Q: The target is a lysozyme from Ferrovum sp.: MSNWLQIAVPFVQTEEGCRLTAYPDPVSGGDPWTIGYGATGPHIIEGLVWTQEQADTDLKARLTVLGNTILAAAKVALNDNQLAALMDFAYNEGLWALLDTSTLWRFLQQGDYDEAAAQFPLWDIACGRPVMGLETRRMRERTLFLTPVQTA

The starting design is an 86-residue minibinder: RNFSRRTRRLLRRQARRLLRRLRRNPRVSQHEFNRLFNRYGMDIFMEYGDEEFARELLELYSEITRRNGGIIDYESVEEIIEEFLS

Folding the sequences together gives this model.
Amino acid sequence: MSNWLQIAVPFVQTEEGCRLTAYPDPVSGGDPWTIGYGATGPHIIEGLVWTQEQADTDLKARLTVLGNTILAAAKVALNDNQLAALMDFAYNEGLWALLDTSTLWRFLQQGDYDEAAAQFPLWDIACGRPVMGLETRRMRERTLFLTPVQTA
Amino acid sequence: RNFSRRTRRLLRRQARRLLRRLRRNPRVSQHEFNRLFNRYGMDIFMEYGDEEFARELLELYSEITRRNGGIIDYESVEEIIEEFLS
Repeated sequence: MSNWLQIAVPFVQTEEGCRLTAYPDPVSGGDPWTIGYGATGPHIIEGLVWTQEQADTDLKARLTVLGNTILAAAKVALNDNQLAALMDFAYNEGLWALLDTSTLWRFLQQGDYDEAAAQFPLWDIACGRPVMGLETRRMRERTLFLTPVQTA
Repeated sequence: RNFSRRTRRLLRRQARRLLRRLRRNPRVSQHEFNRLFNRYGMDIFMEYGDEEFARELLELYSEITRRNGGIIDYESVEEIIEEFLS
């Protein structure tokens, strides 16, 4: 398992709750069904039950795709902590929200790492208002992003 | 847009699911929209794992976000998706 995946998995596990029985969208009362660490998909339906190992395996797979996608799109160097922070952001807020060139991603692609880090807290809005849980998560992502990778 | 026929059908299917869900709560925050877009887009991306597909979803997302303010509206999203998939 890559270093950035070893960092990101426990970070996301801490931020996301884990449910081992599929539960419905509260707005629809059904689809999309959710299981594990927030997983949805065409095979995740009412009545699905996972083991903890299945939930962890699914998270690793999703984070592997996110990490590789972010690396492929980046035009600047990312250390393992920076990549892991971006992976948590993408997992929670959305891959497409991250890759939008209007804010965080644009600063990052210009090599403006400190300016990019400053953007994380600005992504704390839901229902038109700041949400404390989102703000806390964005601050933890920023802290990880700014944490130097230790040399051997 | 130069999608394969299979990819276009899957995109249209996922767009219908997104729009059906969005119709039930037709004005959502940017964060709520991002989660919905990620769910319906991520399902397909996880299955195909295609960088080109990811770029097309980014273009669609950017257009929806650019045309809407802090609140994302069902009718605007429907119009943009119809244009994108036409």

Where does it sit?

A: Binder helix 2 runs along the target, from E93 and G94 to a largely nonpolar patch around A61, V65 and L66. Binder F37, L57, L58 and Y61 gather around target W96, while arginines in helices 1 and 2 pair with target D25 and D31. All structures and outcomes here are computed predictions, untested by experiment. Each design is compared with the template, the best one so far.

Q: Up, down or flat: predicted binding after M42L?

A: Flat, so the template stays. Binder M42, in helix 2, lies against target L66 and L95. Leucine keeps L66 and loses L95, while binder D43 gains a salt bridge to target R62 and contacts around target E93 rearrange. Either nonpolar side chain seems to serve.

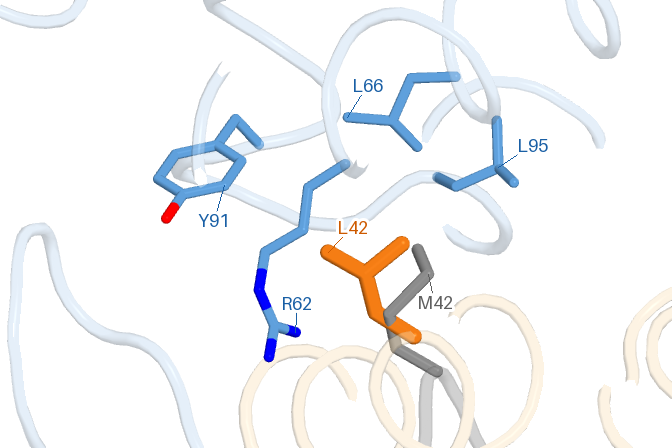
M42L near target R62, L66, Y91 and L95, with the old side chain gray, the new one orange and target residues blue. These views use one predicted model apiece and draw its polar contacts as dashes; the text counts only contacts that most of the models share.

Q: Does the design with H31K, E32M and F37I retain, exceed or fall short of the template's predicted binding?

A: It falls far short, with no reliable placement on the target. In the template, H31 hydrogen-bonds to target E93, E32 grazes target C127, and F37 rests on target W96. Both rings disappear at once, so the loss can't be assigned to one mutation.

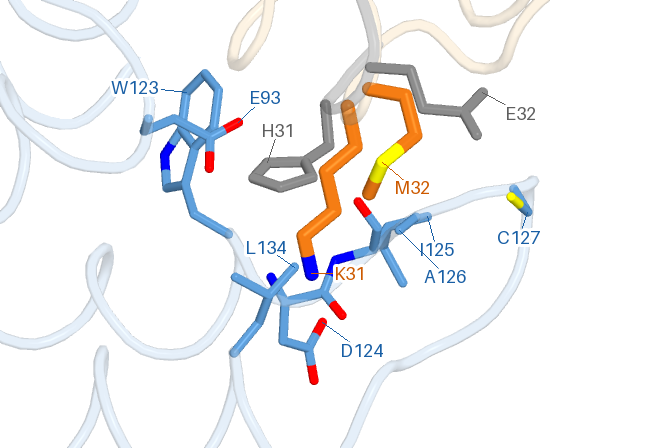
H31K and E32M laid onto the template's pose, near target E93, A126 and C127.

Q: Do R35M, F37L, Y61L and T65F together favour predicted binding or disfavour it?

A: They strongly disfavour it, and the pose becomes uncertain. Binder R35 and T65 make only glancing contact, but F37 and Y61 both press on target W96. Leucines may replace those broad aromatic faces poorly, though neither is tested alone.

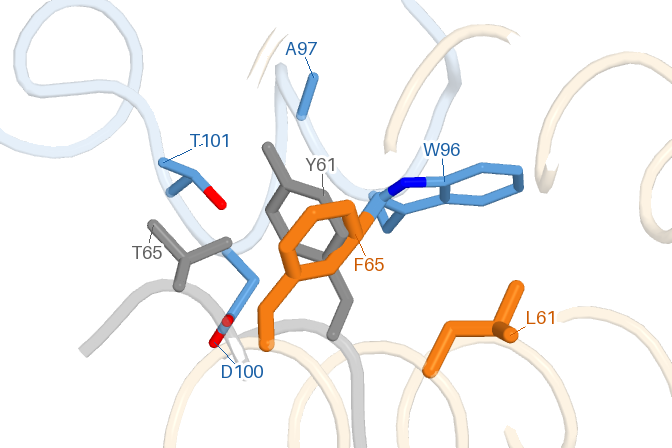
Y61L and T65F near target W96, A97, D100 and T101.

Q: Does the design with R21M, Y40R, E51P and L58F show enhanced predicted affinity?

A: No, greatly diminished, with no dependable pose. Methionine cannot keep binder R21's salt bridge to target D25, and proline may disturb helix 3. The mutations also alter Y40, against target P32, and L58, against target W96, L99 and D100. Any could contribute.

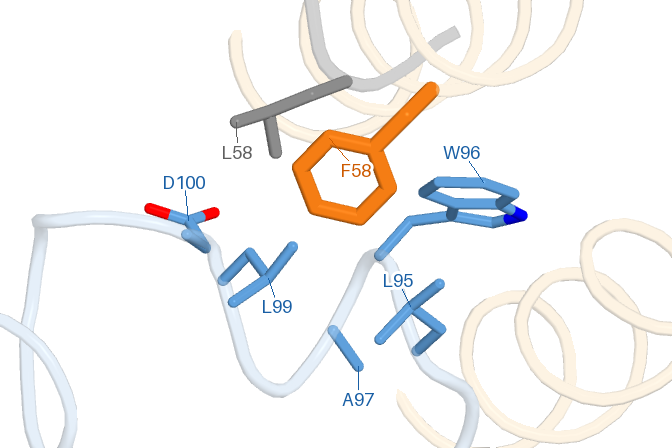
L58F laid onto the template's pose, near target W96, L99 and D100.

Q: Characterise the predicted effect of N38R, Y40H, M46R and L58I.

A: Very unfavourable: the binder finds no settled position. Binder N38 sits against target G94 and hydrogen-bonds to the L95 backbone, perhaps leaving little room for arginine. M46R puts a positive charge where methionine covers target A61, R62 and V65. Both are plausible causes, neither isolated.

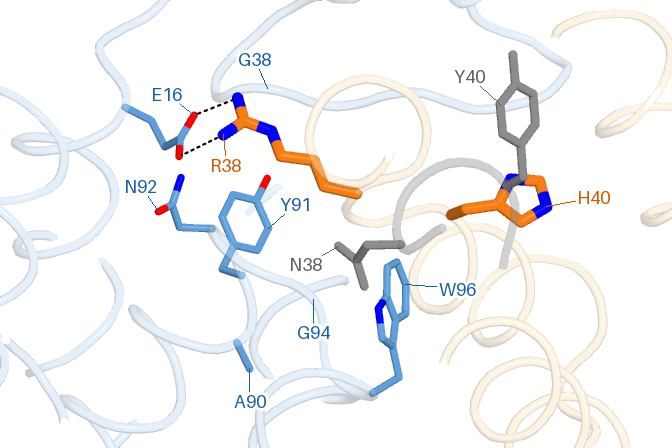
N38R and Y40H near target A90, Y91, G94 and W96.

Q: Can the F45R design out-bind the template in the predictions?

A: No, it falls far short and lacks a trustworthy pose. Binder F45, in helix 2, lies on target V65 and T69. Arginine probably brings a charge into a mostly nonpolar area with nothing to balance it.

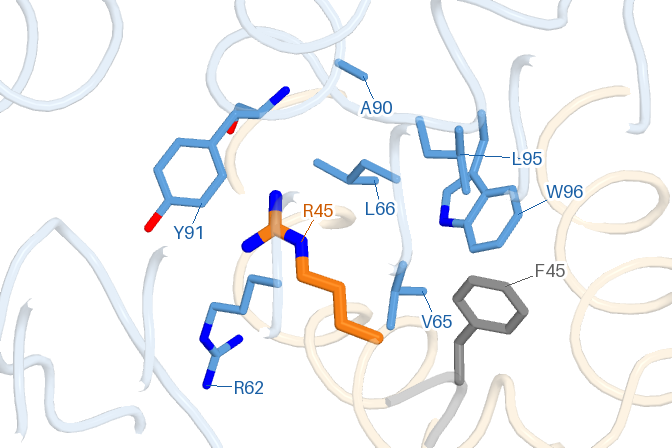
F45R laid onto the template's pose, near target V65, L66, L95 and W96.

Q: Up, down or flat: predicted binding after F37K?

A: Sharply down, with no clear binding position. This isolates binder F37, whose ring meets target W96. A flexible, charged lysine is presumably a poor cover for tryptophan's flat surface.

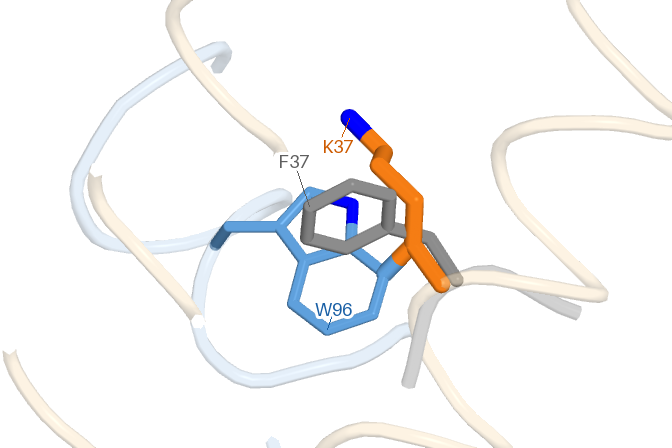
F37K beside target W96.

Q: Does L58I retain, exceed or fall short of the template's predicted binding?

A: It retains it, and the template is unchanged. In binder helix 3, isoleucine keeps leucine's contacts with target W96 and D100 but loses L99, which seems dispensable here. This suggests L58I alone doesn't explain the earlier setback that included it.

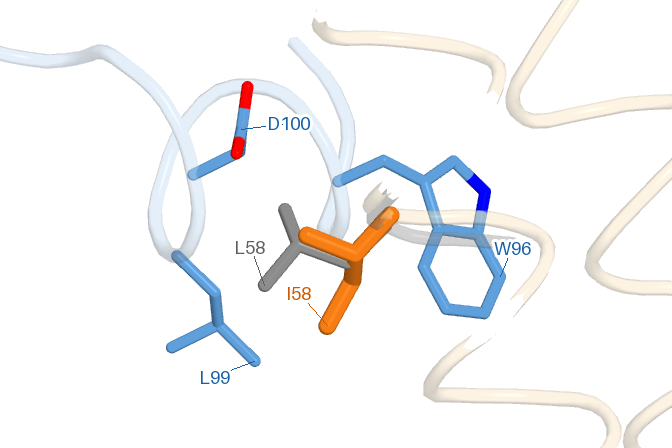
L58I near target W96, L99 and D100.

Q: Does E51W favour predicted binding or disfavour it?

A: It disfavours it, leaving the pose in doubt. Binder E51, in helix 3, only brushes target A72. Tryptophan may be too bulky for this edge, but so light a contact explains little.

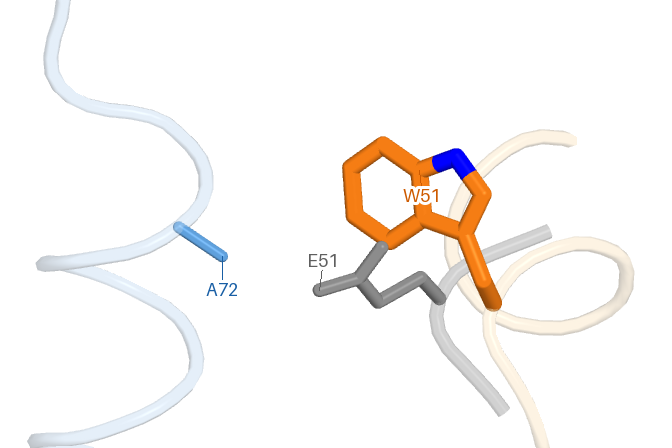
E51W beside target A72.

Q: Does the design with F37V, Y40F, D43E and E51S show enhanced predicted affinity?

A: No, much diminished, and its placement is unreliable. Valine removes the binder ring facing target W96. Glutamate lengthens binder D43, which hydrogen-bonds to the target G41 backbone, and even an extra methylene could spoil that geometry. The effects can't be separated.

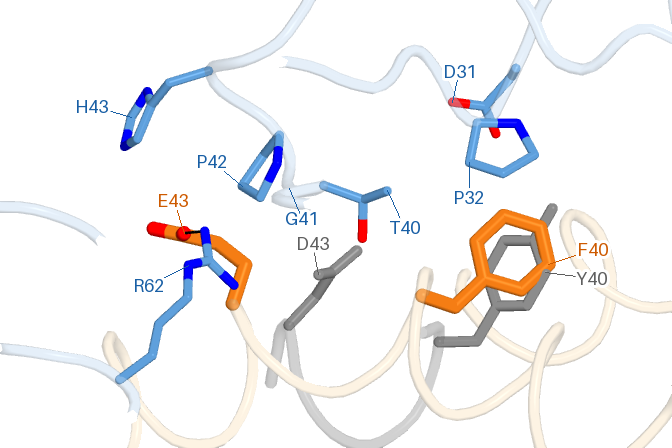
D43E and Y40F near target P32, G41, P42 and R62.

Q: Characterise the predicted effect of N34R.

A: Unfavourable: binding is expected to suffer, and no firm pose emerges. Binder N34, in helix 2, hydrogen-bonds to target E93 and touches A97. Arginine might seem a natural partner for glutamate, but it may be too long for this space.

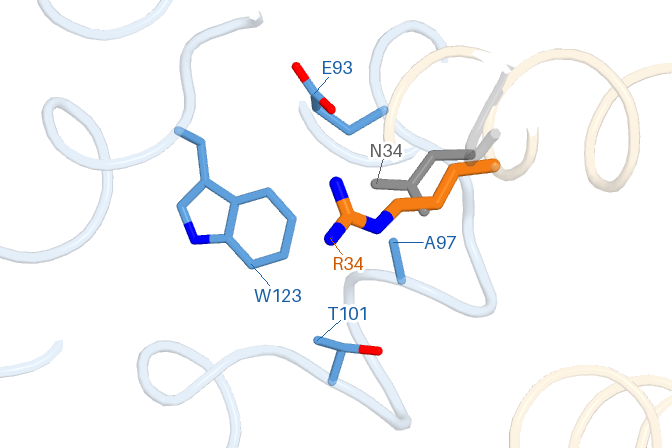
N34R near target E93, A97, T101 and W123.

Q: Can the design with N34M, F37Y and N38F out-bind the template in the predictions?

A: No, it falls well short, without a credible pose. The binder asparagines hydrogen-bond to target E93 and the L95 backbone, and their nonpolar replacements can't do the same. Tyrosine keeps a ring for target W96, but its own effect is hidden.

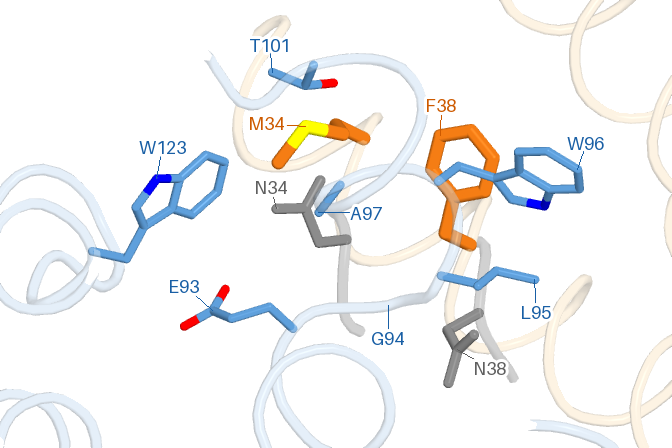
N38F and N34M near target E93, G94, L95 and A97.

Q: Up, down or flat: predicted binding after N34I, L57I and L58M?

A: Far down, with the pose unresolved. Binder position 34 again loses its polar group near target E93, while both leucines against target W96 change shape. Staying hydrophobic at 57 and 58 isn't enough in this combination.

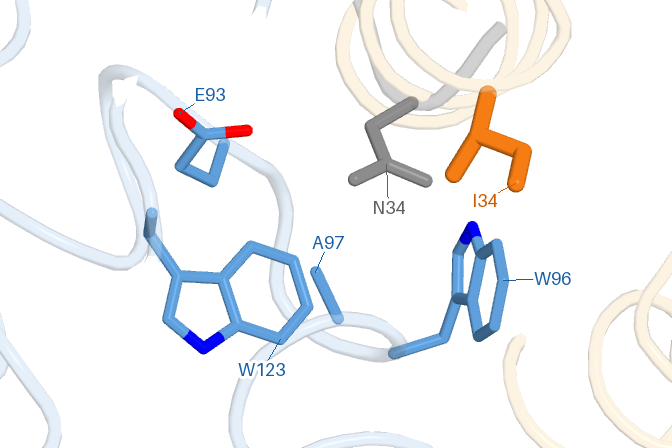
N34I near target E93, W96, A97 and W123.

Q: Does the design with E32R, F37Y and S62L retain, exceed or fall short of the template's predicted binding?

A: It falls far short, with no convincing placement. Binder E32 and S62 only skim target C127 and D100. Charge reversal, an added hydroxyl near target W96, or leucine beside an aspartate could each matter, and the contacts don't say which.

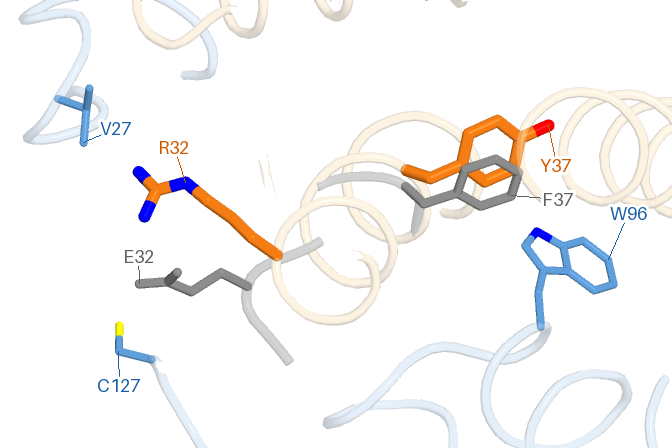
E32R and F37Y near target V27, W96 and C127.

Q: Do M42L, E51Q, Y61H and E78R together favour predicted binding or disfavour it?

A: They favour it, and all carry forward into a new template. Binder H61 keeps tyrosine's contact with target W96, gives up A97 and adds a hydrogen bond to D100. A compact polar ring plausibly suits a spot between tryptophan and aspartate. Binder Q51 settles against target A72, and binder N34 trades its hydrogen bond with target E93 for one with T101. M42L is neutral alone and R78 makes no lasting target contact, but credit stays with the set.

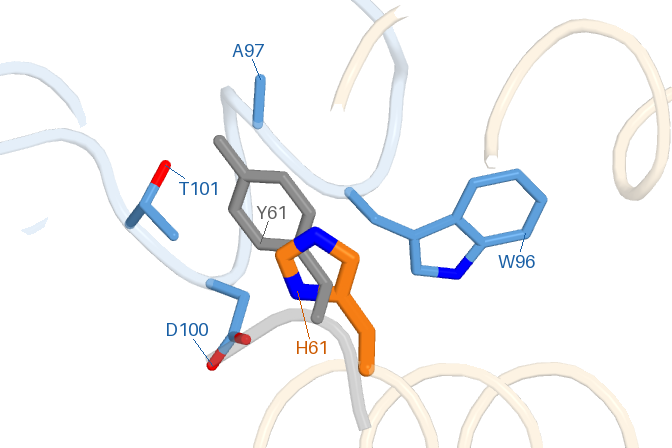
Y61H near target W96, A97, D100 and T101.

Q: Does the design with R21M, H31Y, D43E and H61Q show enhanced predicted affinity?

A: No, greatly diminished, and the pose is no longer dependable. Binder R21 loses the charge that pairs with target D25, and position 61 loses its ring beside target W96. H31, bonded to target E93 and the I125 backbone, gets bulkier, while D43, now paired with target R62, gets longer. No single cause stands out.

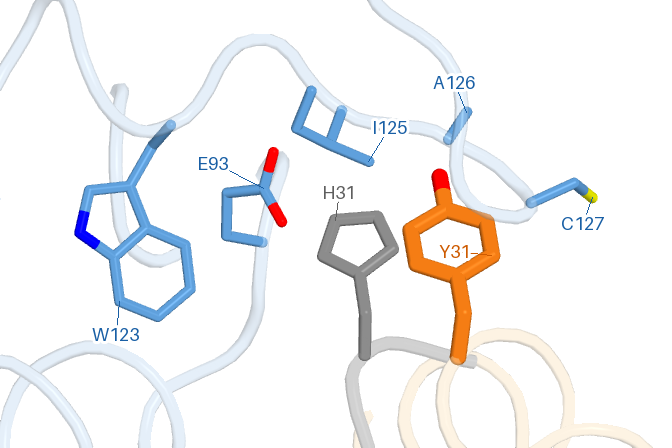
H31Y near target E93, W123, I125 and A126.

Q: Characterise the predicted effect of F45L.

A: Very favourable, and this design becomes the template. Binder F45 by now touches target V65, L95 and W96. Leucine keeps V65 and W96, and neighbouring binder L42 gains contact with target V65, although binder Y40 loses a hydrogen bond to target D31. A smaller side chain may let helix 2 seat better while, unlike arginine, keeping the patch nonpolar. The contacts alone don't explain so large a gain.

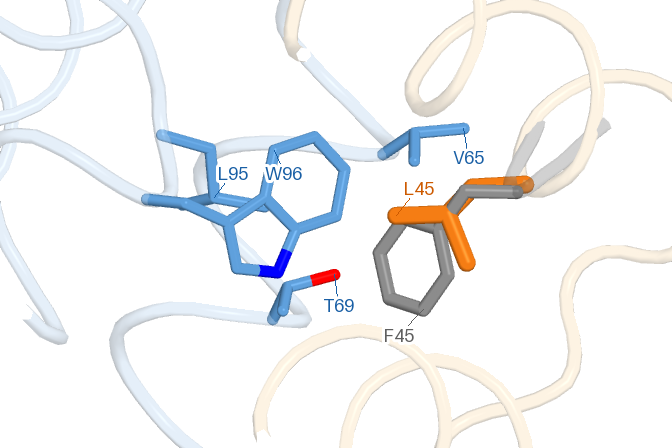
F45L near target V65, T69, L95 and W96.

Q: Can the design with R21E, Y40D and L58F out-bind the template in the predictions?

A: No, it falls far short, and the binder shifts. Position 21 loses its salt bridge to target D25, which glutamate would be expected to repel, and touches target S28 instead. Binder D40 moves from tyrosine's place at target P32 over to G94, L95 and W96. Binder F58 keeps target W96 and D100 but loses L99. New contacts form, including binder R35 with target D25, but apparently don't compensate.

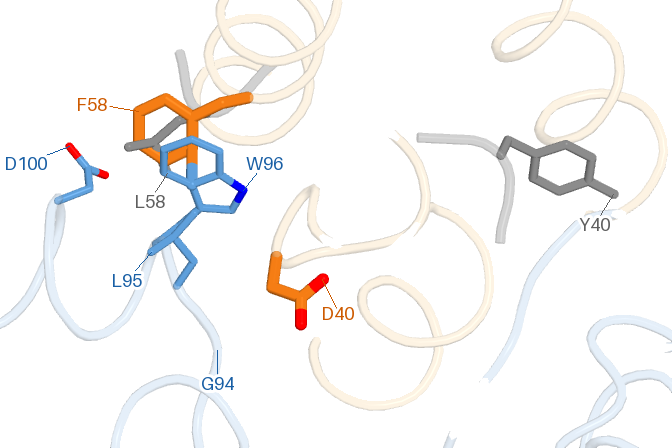
L58F and Y40D near target G94, L95, W96 and D100, with the old binder laid onto the new pose.

Q: Up, down or flat: predicted binding after H31V, F53L and T65V?

A: Up, and these mutations are kept. Binder V65 now rests on target T101, which threonine only grazed, perhaps because a methyl packs better there than a hydroxyl. Binder V31 gives up histidine's contact with target W123 and only brushes E93 and I125, while position 53 has no stable target contact before or after. Binder N38 gains a hydrogen bond to the target A90 backbone. The gain belongs to the combination.

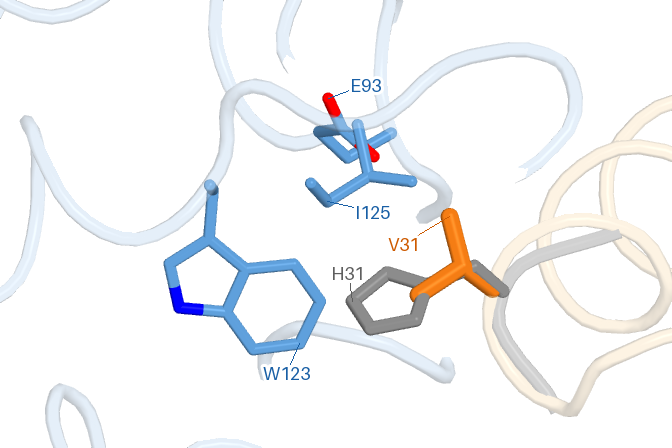
H31V near target E93, W123 and I125.

Q: Which design is best overall?

A: This last one, with a confidently modelled interface and predicted binding far better than the start. It carries H31V, M42L, F45L, E51Q, F53L, Y61H, T65V and E78R: RNFSRRTRRLLRRQARRLLRRLRRNPRVSQVEFNRLFNRYGLDILMEYGDQELARELLELHSEIVRRNGGIIDYESVREIIEEFLS

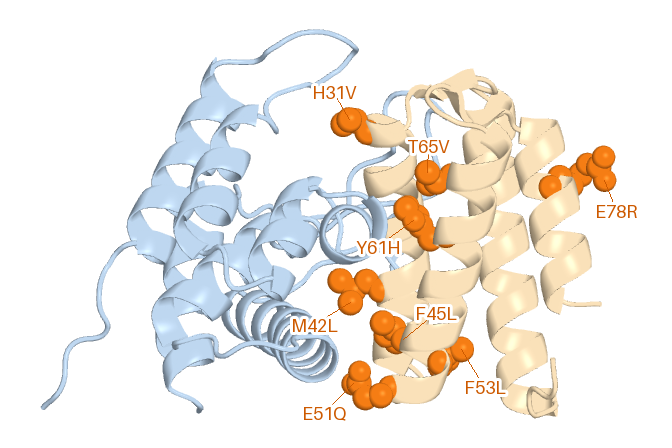
The final complex, with the target pale blue, the binder pale orange and side chains that differ from the start as orange spheres.

Q: What does this target want from a binder?

A: The predictions favour nonpolar cover for target W96, supplied by binder F37, L45, L57 and L58, with isoleucine tolerated at 58. Binder L42, L45 and M46 cover the patch around target V65, and leucine over phenylalanine at 45 is the clearest single gain.

Around that core, they favour compact polar groups: binder N38 bonding to the target backbone, and H61 and S62 to target D100. The best design also pairs binder R17, R21, R39 and R35 with target D31, D25, D25 and E93 respectively, and binder D43 with target R62. Support for these comes from modelled contacts and combined mutations, so it is less direct. Histidine at binder 31 is not required.

The predictions argue most directly against lysine at binder 37 and arginine at 45, and less strongly against arginine at 34 and tryptophan at 51. They favour keeping positive charge out of the nonpolar core and keeping F37, since every design that replaces it is predicted to bind far worse.